The target was the outer-membrane lipoprotein LolB from Aquaspirillaceae.

Target sequence: MMKPLSRSLMLLCLLGLAACAQLRPVSMPVVEGQGEPTDFRLEGRLAVRADGKGYYANFDWLRRQGDDDIAILNPLGQILATLTRENGLVCLREKDRQRCADDTETLTRETLGWPLPLDNLGWWIAGQPAPGPWRPITGGFEQDGWSIKAEEPAETADGPRPRRVILTRGPQLEIRFALNAWQPTR

Starting minibinder sequence: SKEEIRRMAKGLDLERITEIAKGALLLLRGELGSDEAEDRTVDALFALSDKEYDLLVAILRELA

Here is the predicted structure of the unmutated complex.
């Protein structure tokens, strides 16, 4: 009596565990020492929570030979801001104003209302740590005070790339990316 | 156009996506009344599939 019931209960528990595991998104494998992507076009959507405020935009990121051109657009396709990095100088244009600096996070926080971690973003948006110390966590890694979770790997001409990347820094800052298209430009 | 919206809405929950689009319009105008309303609208926008998002944009163009 108890042995047949116990076997049925164990089989039901095993089925439940497998079902729960299939509900989690697949994480990008983390491989230390990969080179930064230098030539690509990346299109997607971003959602930001910063100090209790929410932001939502489309973005179009072109990187050529390590220089950046990032357009931030509203859902209707109007350009809200453009960000360029050329030879280490970052400039942000909003309407008729332009500001330039070499401290990207301060510049974007003051102009957009949230910091963009551009210095490491080339690695992080591909689901990989940048050079320097990092440590693994469940579903990703931590580096430079950020938590990086990259999910839903998809094959591209440059190898697997995530379709989702979640960046957090403390309880008051979250940047979520949904990545539509990753195209090499070289 | 309303015909394009009807075509795009096949297999989708048009009423739900229309409500999200109304929230998105208020978000664009800075007219949501609280941080919680902004968070809910941003979360709803981000959770949309690509097809649902395309429908939302089409609705948003008609509302704007």
């Amino acid at each position: 009596m108890m042995k047949p019931l116990s076997r049925s209960l164990m089989l039901l528990c095993l089925l439940g565990l497998a079902a729960c595991a299939q509900l989690r998104p697949v994480s990008m494998p983390v491989v230390e020492g990969q080179g930064e992507p230098t030539d690509f076009r990346l299109e997607g959507r971003l959602a930001v929570r910063a100090d209790g405020k929410g932001y939502y935009a489309n973005f179009d990121w072109l990187r050529r030979q390590g220089d950046d051109d990032i357009a931030i657009l509203n859902p209707l396709g109007q350009i809200l801001a453009t960000l360029t990095r050329e030879n280490g100088l970052v400039c942000l244009r909003e309407k008729d104003r332009q500001r330039c600096a070499d401290d990207t996070e301060t510049l974007t926080r003051e102009t957009l209302g949230w910091p963009l971690p551009l210095d490491n973003l080339g690695w992080w948006i591909a689901g990989q740590p940048a050079p320097g110390p990092w440590r693994p966590i469940t579903g990703g890694f931590e580096q430079d005070g950020w938590s990086i979770k990259a999910e839903e790997p998809a094959e591209t001409a440059d190898g697997p790339r995530p379709r989702r990347v979640i960046l957090t820094r403390g309880p008051q800052l979250e940047i979520r990316f949904a990545l539509n298209a990753w195209q090499p430009t070289r | 156009s309303k015909e394009e919206i009807r075509r795009m809405a096949k297999g989708l929950d048009l009423e739900r996506i229309t409500e999200i689009a109304k929230g998105a319009l208020l978000l664009l105008r800075g007219e949501l009344g609280s941080d919680e309303a902004e968070d809910r609208t941003v979360d709803a926008l981000f959770a949309l599939s690509d097809k649902e998002y395309d429908l939302l944009v089409a609705i948003l163009r008609e509302l704007a």

All structures and all effects on binding described here were computed, and none was checked by experiment.

## Mutant L28->I

In the starting design, L28 on binder helix 2 rested against the target's loop residues N74 and L76. Replacing it with isoleucine was predicted to improve binding, and the change was carried forward. I28 lay against target P75 and L76, while binder L60 gained contact with P75 and binder A64 with L76. The β-branched side chain may have let the binder settle more closely around this nonpolar stretch of loop.

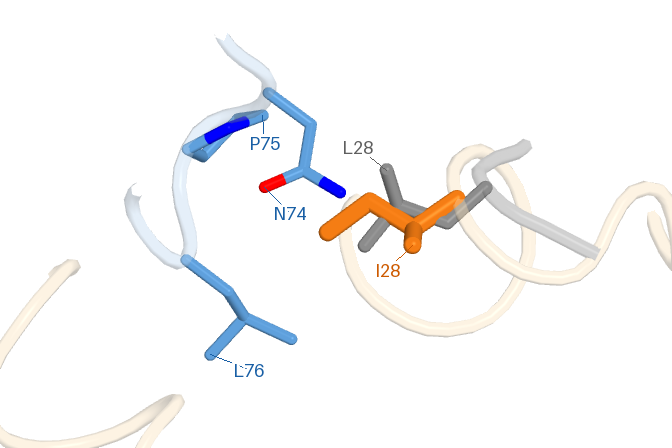
L28->I beside target N74, P75 and L76, with the old side chain in gray, the new one in orange and target residues in blue. In every panel, a dashed line is a polar contact in that particular model; the discussion ignores those that don't recur across predictions.

## Mutant D39->Y

Binder D39, on helix 3, formed a salt bridge with target R49. With tyrosine there, the modelled interaction was about as strong as in the best design so far, and D39 was retained. Y39 leaned on R49, and binder D35 gained a salt bridge with target K53; together these may have offset the lost charge pair.

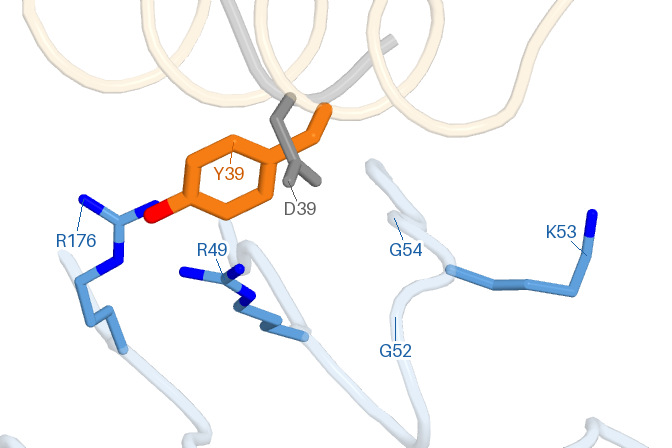
D39->Y with target R49, G52, K53 and G54.

## Mutant L60->I

On binder helix 4, L60 touched target P75. The change to isoleucine was predicted to impair binding and was not kept. I60 met target L76 instead of P75, and binder A64 lost its own contact with L76. Since the two side chains are equal in size, the position of the branch probably mattered.

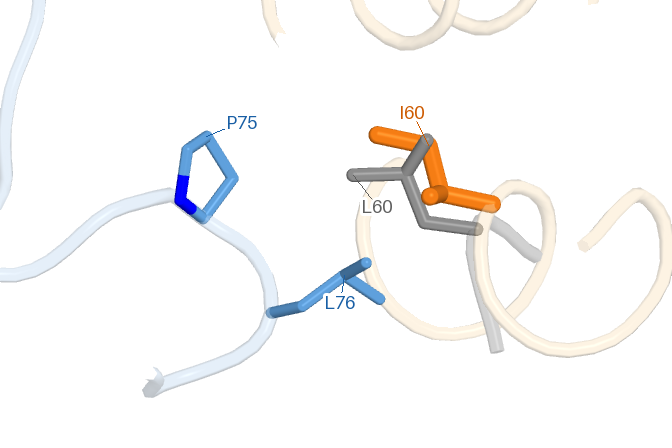
L60->I next to target P75 and L76.

## Mutant L60->G

Glycine at the same binder position removed the side chain that had touched target P75. The modelled interface deteriorated sharply. G60 only grazed the loop, binder A24 and L25 came against target P75 and L76 respectively, and binder V42, F46 and Y53 all lost contact with target Y56. This pattern suggested that leucine had acted as a spacer that helped set the orientation of the whole binder.

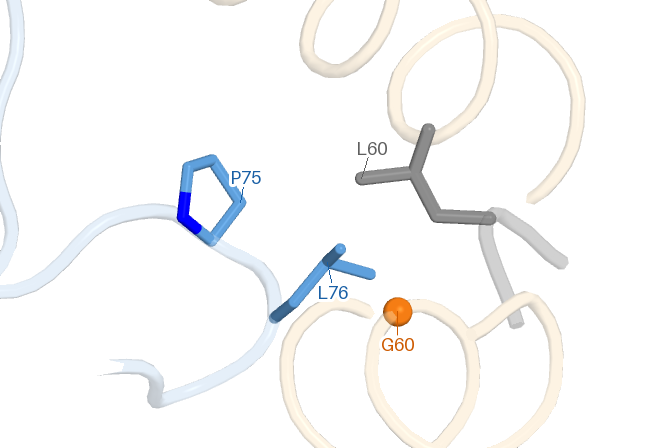
L60->G beside the target's P75 and L76.

## Mutant Y53->I

Binder Y53, on helix 4, lay against the target's strand residues R45, Y56 and N58 and hydrogen-bonded to N58. Isoleucine was predicted to be harmless but brought no gain, so tyrosine stayed. I53 touched only R45, and binder D50 lost its salt bridge to that arginine. Compensation may have come from a new backbone hydrogen bond between binder F46 and R45, and from binder L60 reaching target L76.

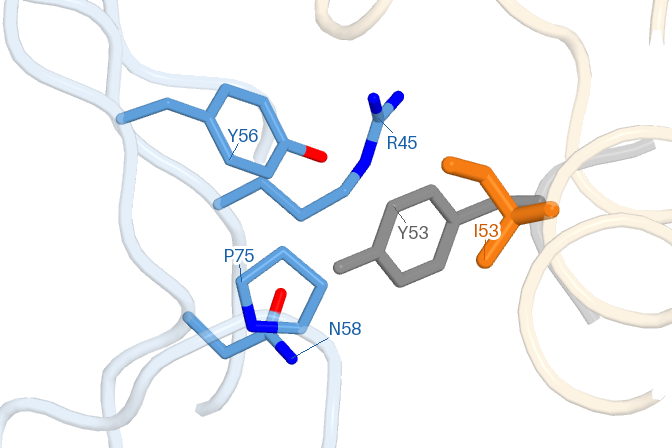
Y53->I with target R45, Y56 and N58.

## Mutant V42->M

V42, on binder helix 3, sat against the target's strands at A47, G54, Y55 and Y56. When it became methionine, the modelled interaction got much weaker. M42 still touched G54, Y55 and Y56 but no longer A47. A long, flexible side chain probably fitted poorly where the helix ran close to the sheet.

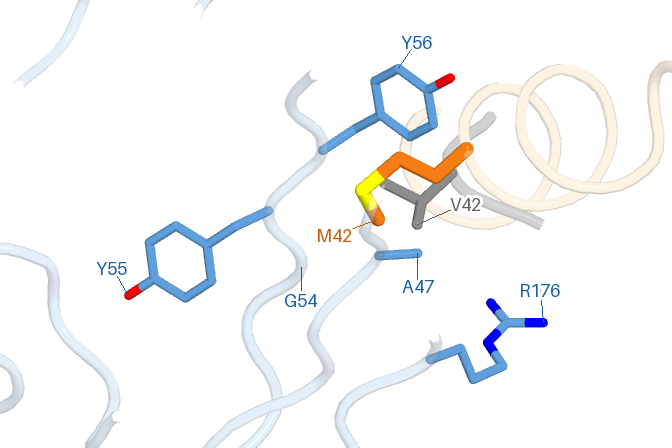
V42->M against target A47, G54, Y55 and Y56.

## Mutant V42->W

Tryptophan was next placed at binder position 42, where valine had covered target A47 and G54 to Y56. This change was predicted to be very harmful. W42 retained only Y56, binder F46 lost contact with that tyrosine, and binder L60 shifted from target P75 to L76. The indole ring appeared too bulky to fit without disturbing other parts of the interface.

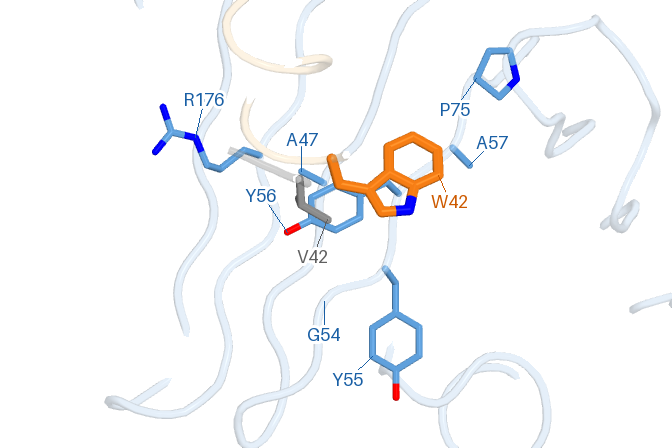
V42->W with target A47, G54, Y55, Y56 and P75.

## Mutant F46->W

Binder F46, on helix 3, spanned target A47, Y56, R176, F177 and A178. Tryptophan left predicted binding essentially unchanged and was not adopted. W46 exchanged Y56 for target R164, and binder V42 lost target Y55 and Y56. New hydrogen bonds, from binder E38 to the backbone of target G54 and from the backbone of binder L45 to target Y56, may have balanced those losses.

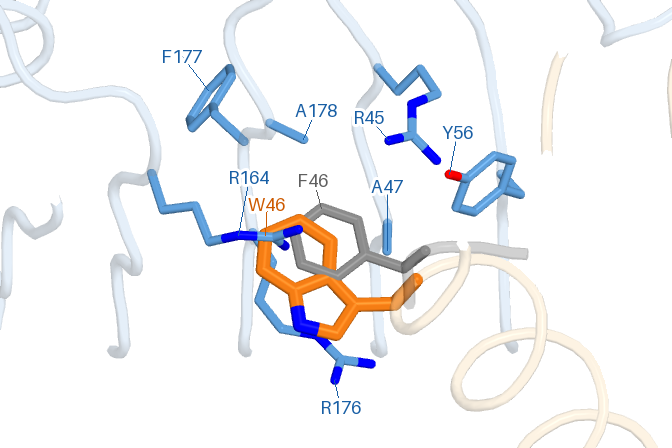
F46->W among target A47, Y56, R164, R176, F177 and A178.

## Mutant Y53->E

This mutant put glutamate in place of the binder tyrosine that contacted target R45, Y56 and N58. The modelled interface deteriorated. E53 lay along R45 and formed a salt bridge with it, but binder D50 lost its own. One charge pair had apparently just replaced another, leaving nothing to make up for the contacts with Y56 and N58.

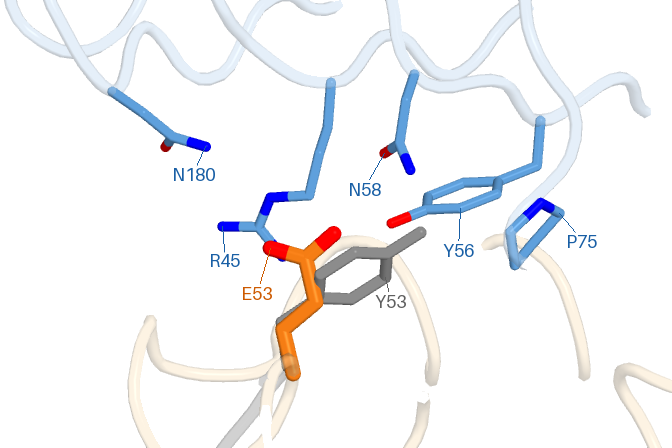
Y53->E near target R45, Y56, N58 and N180.

## Mutant V42->Y

Binder V42, seated on target A47, G54, Y55 and Y56, was changed to tyrosine. The change was predicted to impair binding severely. Y42 kept the contacts from G54 to Y56 and even hydrogen-bonded to the G54 backbone, but it lost A47, as methionine and tryptophan had. The added bond evidently could not repay the loss of valine's compact fit.

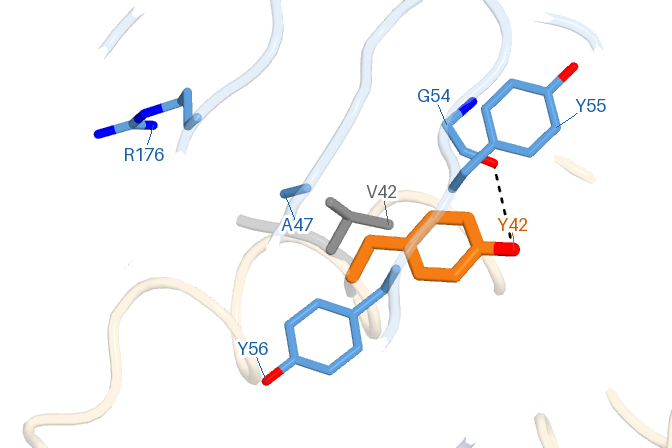
V42->Y facing target A47, G54, Y55 and Y56.

## Mutant D50->E

In the best design so far, D50 on binder helix 4 formed salt bridges with target R45 and R163. Lengthening it to glutamate made no clear difference to predicted binding, and aspartate remained. E50 kept the bridge to R45 and traded R163 for contact and a hydrogen bond with target N180, seemingly an even exchange.

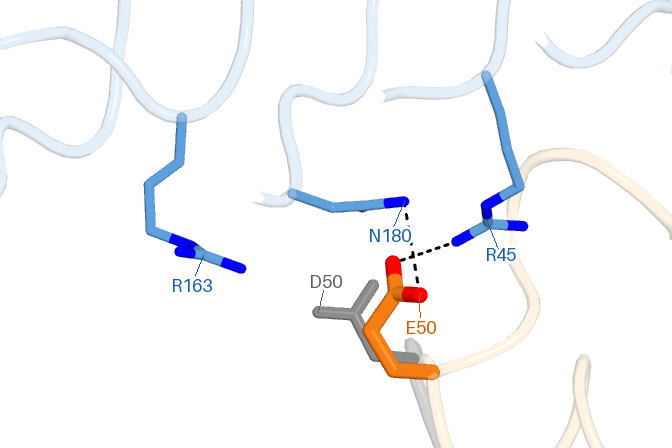
D50->E with target R45, R163 and N180.

## Mutant L27->Y

L27, on binder helix 2, only brushed target Y56. With tyrosine in its place the modelled interface improved, and this mutant, which also carried I28, became the best design so far. Y27 rested on Y56 and hydrogen-bonded to its backbone. Tyrosine's greater reach probably closed a gap, with the ring supplying contact surface and the hydroxyl a partner for the strand's backbone.

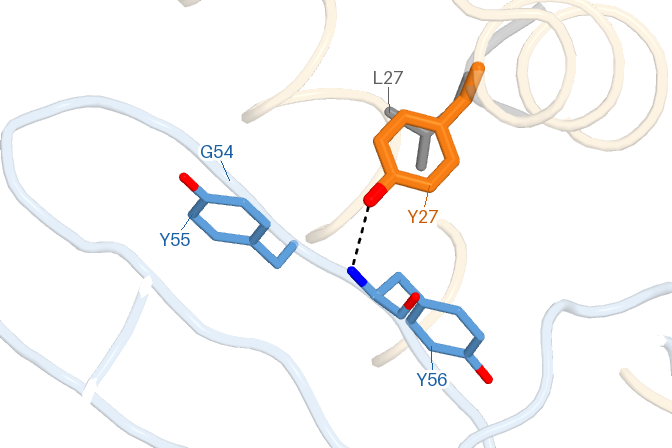
L27->Y beside target G54, Y55 and Y56.

## Mutant Y53->S

Binder Y53, still in contact with target R45, Y56 and N58, was shortened to serine. The modelled interaction became weaker. S53 touched only R45, and the backbone of binder F46 gained a hydrogen bond to that arginine, much as with isoleucine. Because isoleucine had been tolerated whereas serine and glutamate were not, nonpolar bulk seemed more important here than the hydrogen bond to N58.

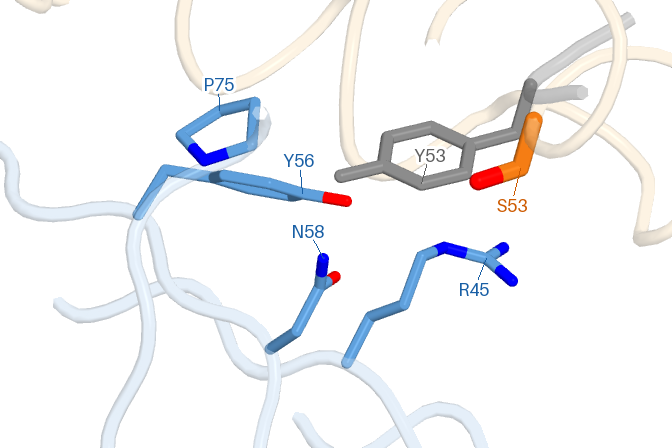
Y53->S near target R45, Y56 and N58.

## Mutant L60->W

Tryptophan replaced binder L60, which lay against target P75. A large loss of binding was predicted. W60 contacted target L76 instead, and binder Y53 no longer nestled against target Y56 and N58. The big ring probably displaced helix 4. Taken with the isoleucine and glycine mutants, this pointed to a narrow requirement for both size and shape.

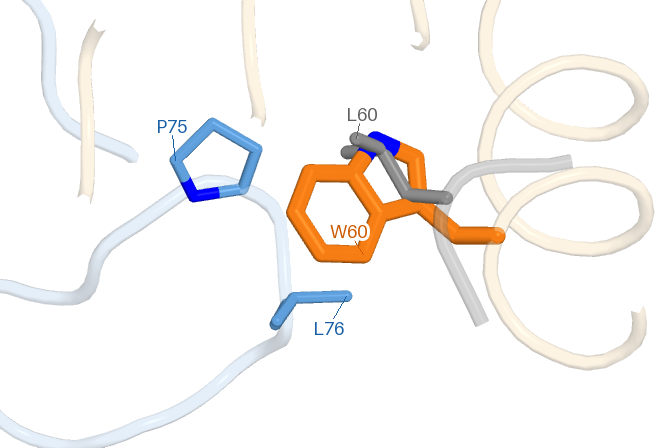
L60->W with target P75 and L76.

## Mutant E38->S

E38, on binder helix 3, formed a salt bridge with target K53. The change to serine was predicted to be neutral and was not carried forward. S38 made only glancing contact with target G54, while binder D35 settled against K53 and binder D39 against target R49. The bridge may have contributed little, or these neighbors may have covered for it.

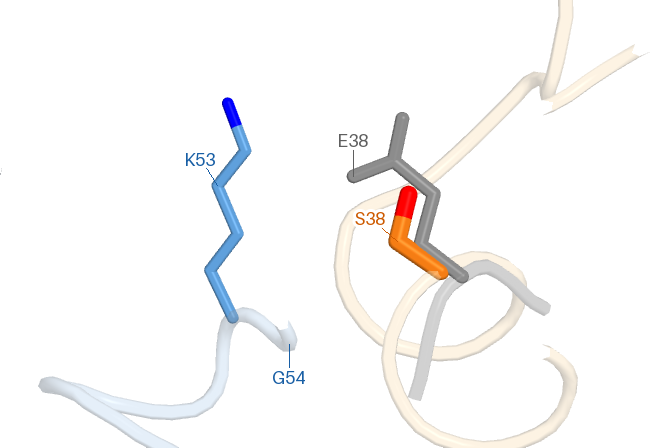
E38->S next to target K53 and G54.

## Mutant D39->N

Binder D39, the salt-bridge partner of target R49, was changed to its uncharged counterpart, asparagine. This was predicted to be helpful, and N39 joined Y27 and I28 in the best design so far. It stayed against R49 and hydrogen-bonded to the backbone of target G52 and G54. An amide can donate hydrogen bonds that a carboxylate cannot, which probably explained the gain; tyrosine had also removed the charge, but without these bonds or any predicted benefit.

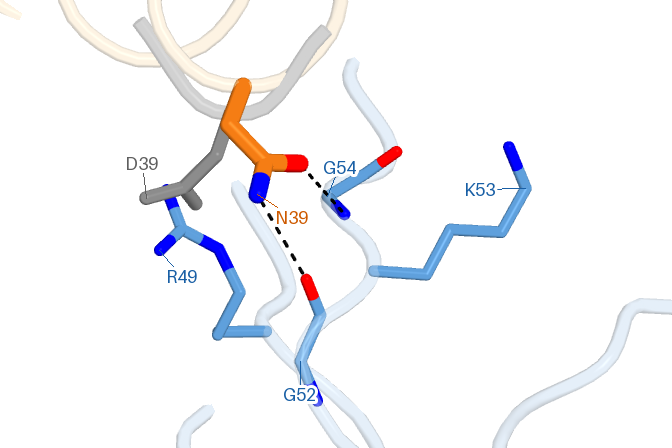
D39->N among target R49, G52, K53 and G54.

## Mutant E38->D

Aspartate preserved the charge of binder E38 but shortened the side chain that paired with target K53. The modelled interaction was about as strong as before, and glutamate was kept. D38 had no persistent contact with the target, which supported the inference from serine that this salt bridge was dispensable.

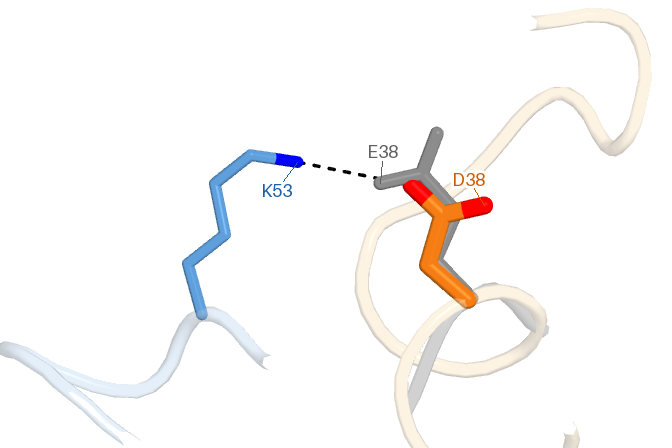
E38->D beside target K53.

## Mutant I28->V

Binder I28, which by this stage touched target N74, P75 and L76, was trimmed to valine. The modelled interface neither improved nor deteriorated appreciably, so isoleucine stayed. V28 held N74 and P75 but lost L76, which binder L60 picked up. The result was consistent with β-branching mattering more than length at this position.

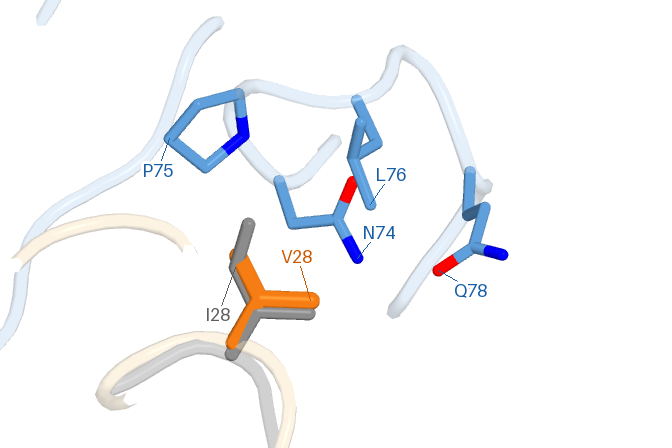
I28->V with target N74, P75, L76 and Q78.

## The final design and the target's preferences

The best design overall carried L27->Y/L28->I/D39->N. It was predicted to bind far better than the starting design, and its interface was modelled with confidence.

Final minibinder sequence: SKEEIRRMAKGLDLERITEIAKGALLYIRGELGSDEAENRTVDALFALSDKEYDLLVAILRELA

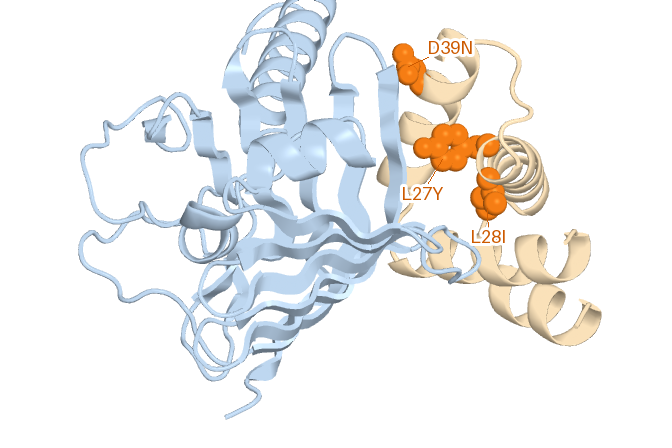
The whole final complex, with the target in pale blue, the binder in pale orange and the side chains changed by L27->Y/L28->I/D39->N as orange spheres.

The predictions favored a binder that fitted closely against both the target's strands around A47 and Y56 and its loop from N74 to L76. On the strands, this meant a compact valine at binder position 42, an aromatic residue at 46, and a sizeable, largely nonpolar one such as tyrosine or isoleucine at 53. At the loop, it meant leucine at binder position 60 and a β-branched isoleucine or valine at 28. Hydrogen bonds to the target's backbone were favored where the side chain had room, as with binder Y27 and N39.

Charged positions were more forgiving in the models: either acid served at binder position 50, opposite target R45, and the salt bridge from binder E38 could be spared. The changes to avoid, according to the predictions, were enlarging binder V42, shrinking, enlarging or rebranching L60, and putting a small polar or acidic side chain in place of Y53.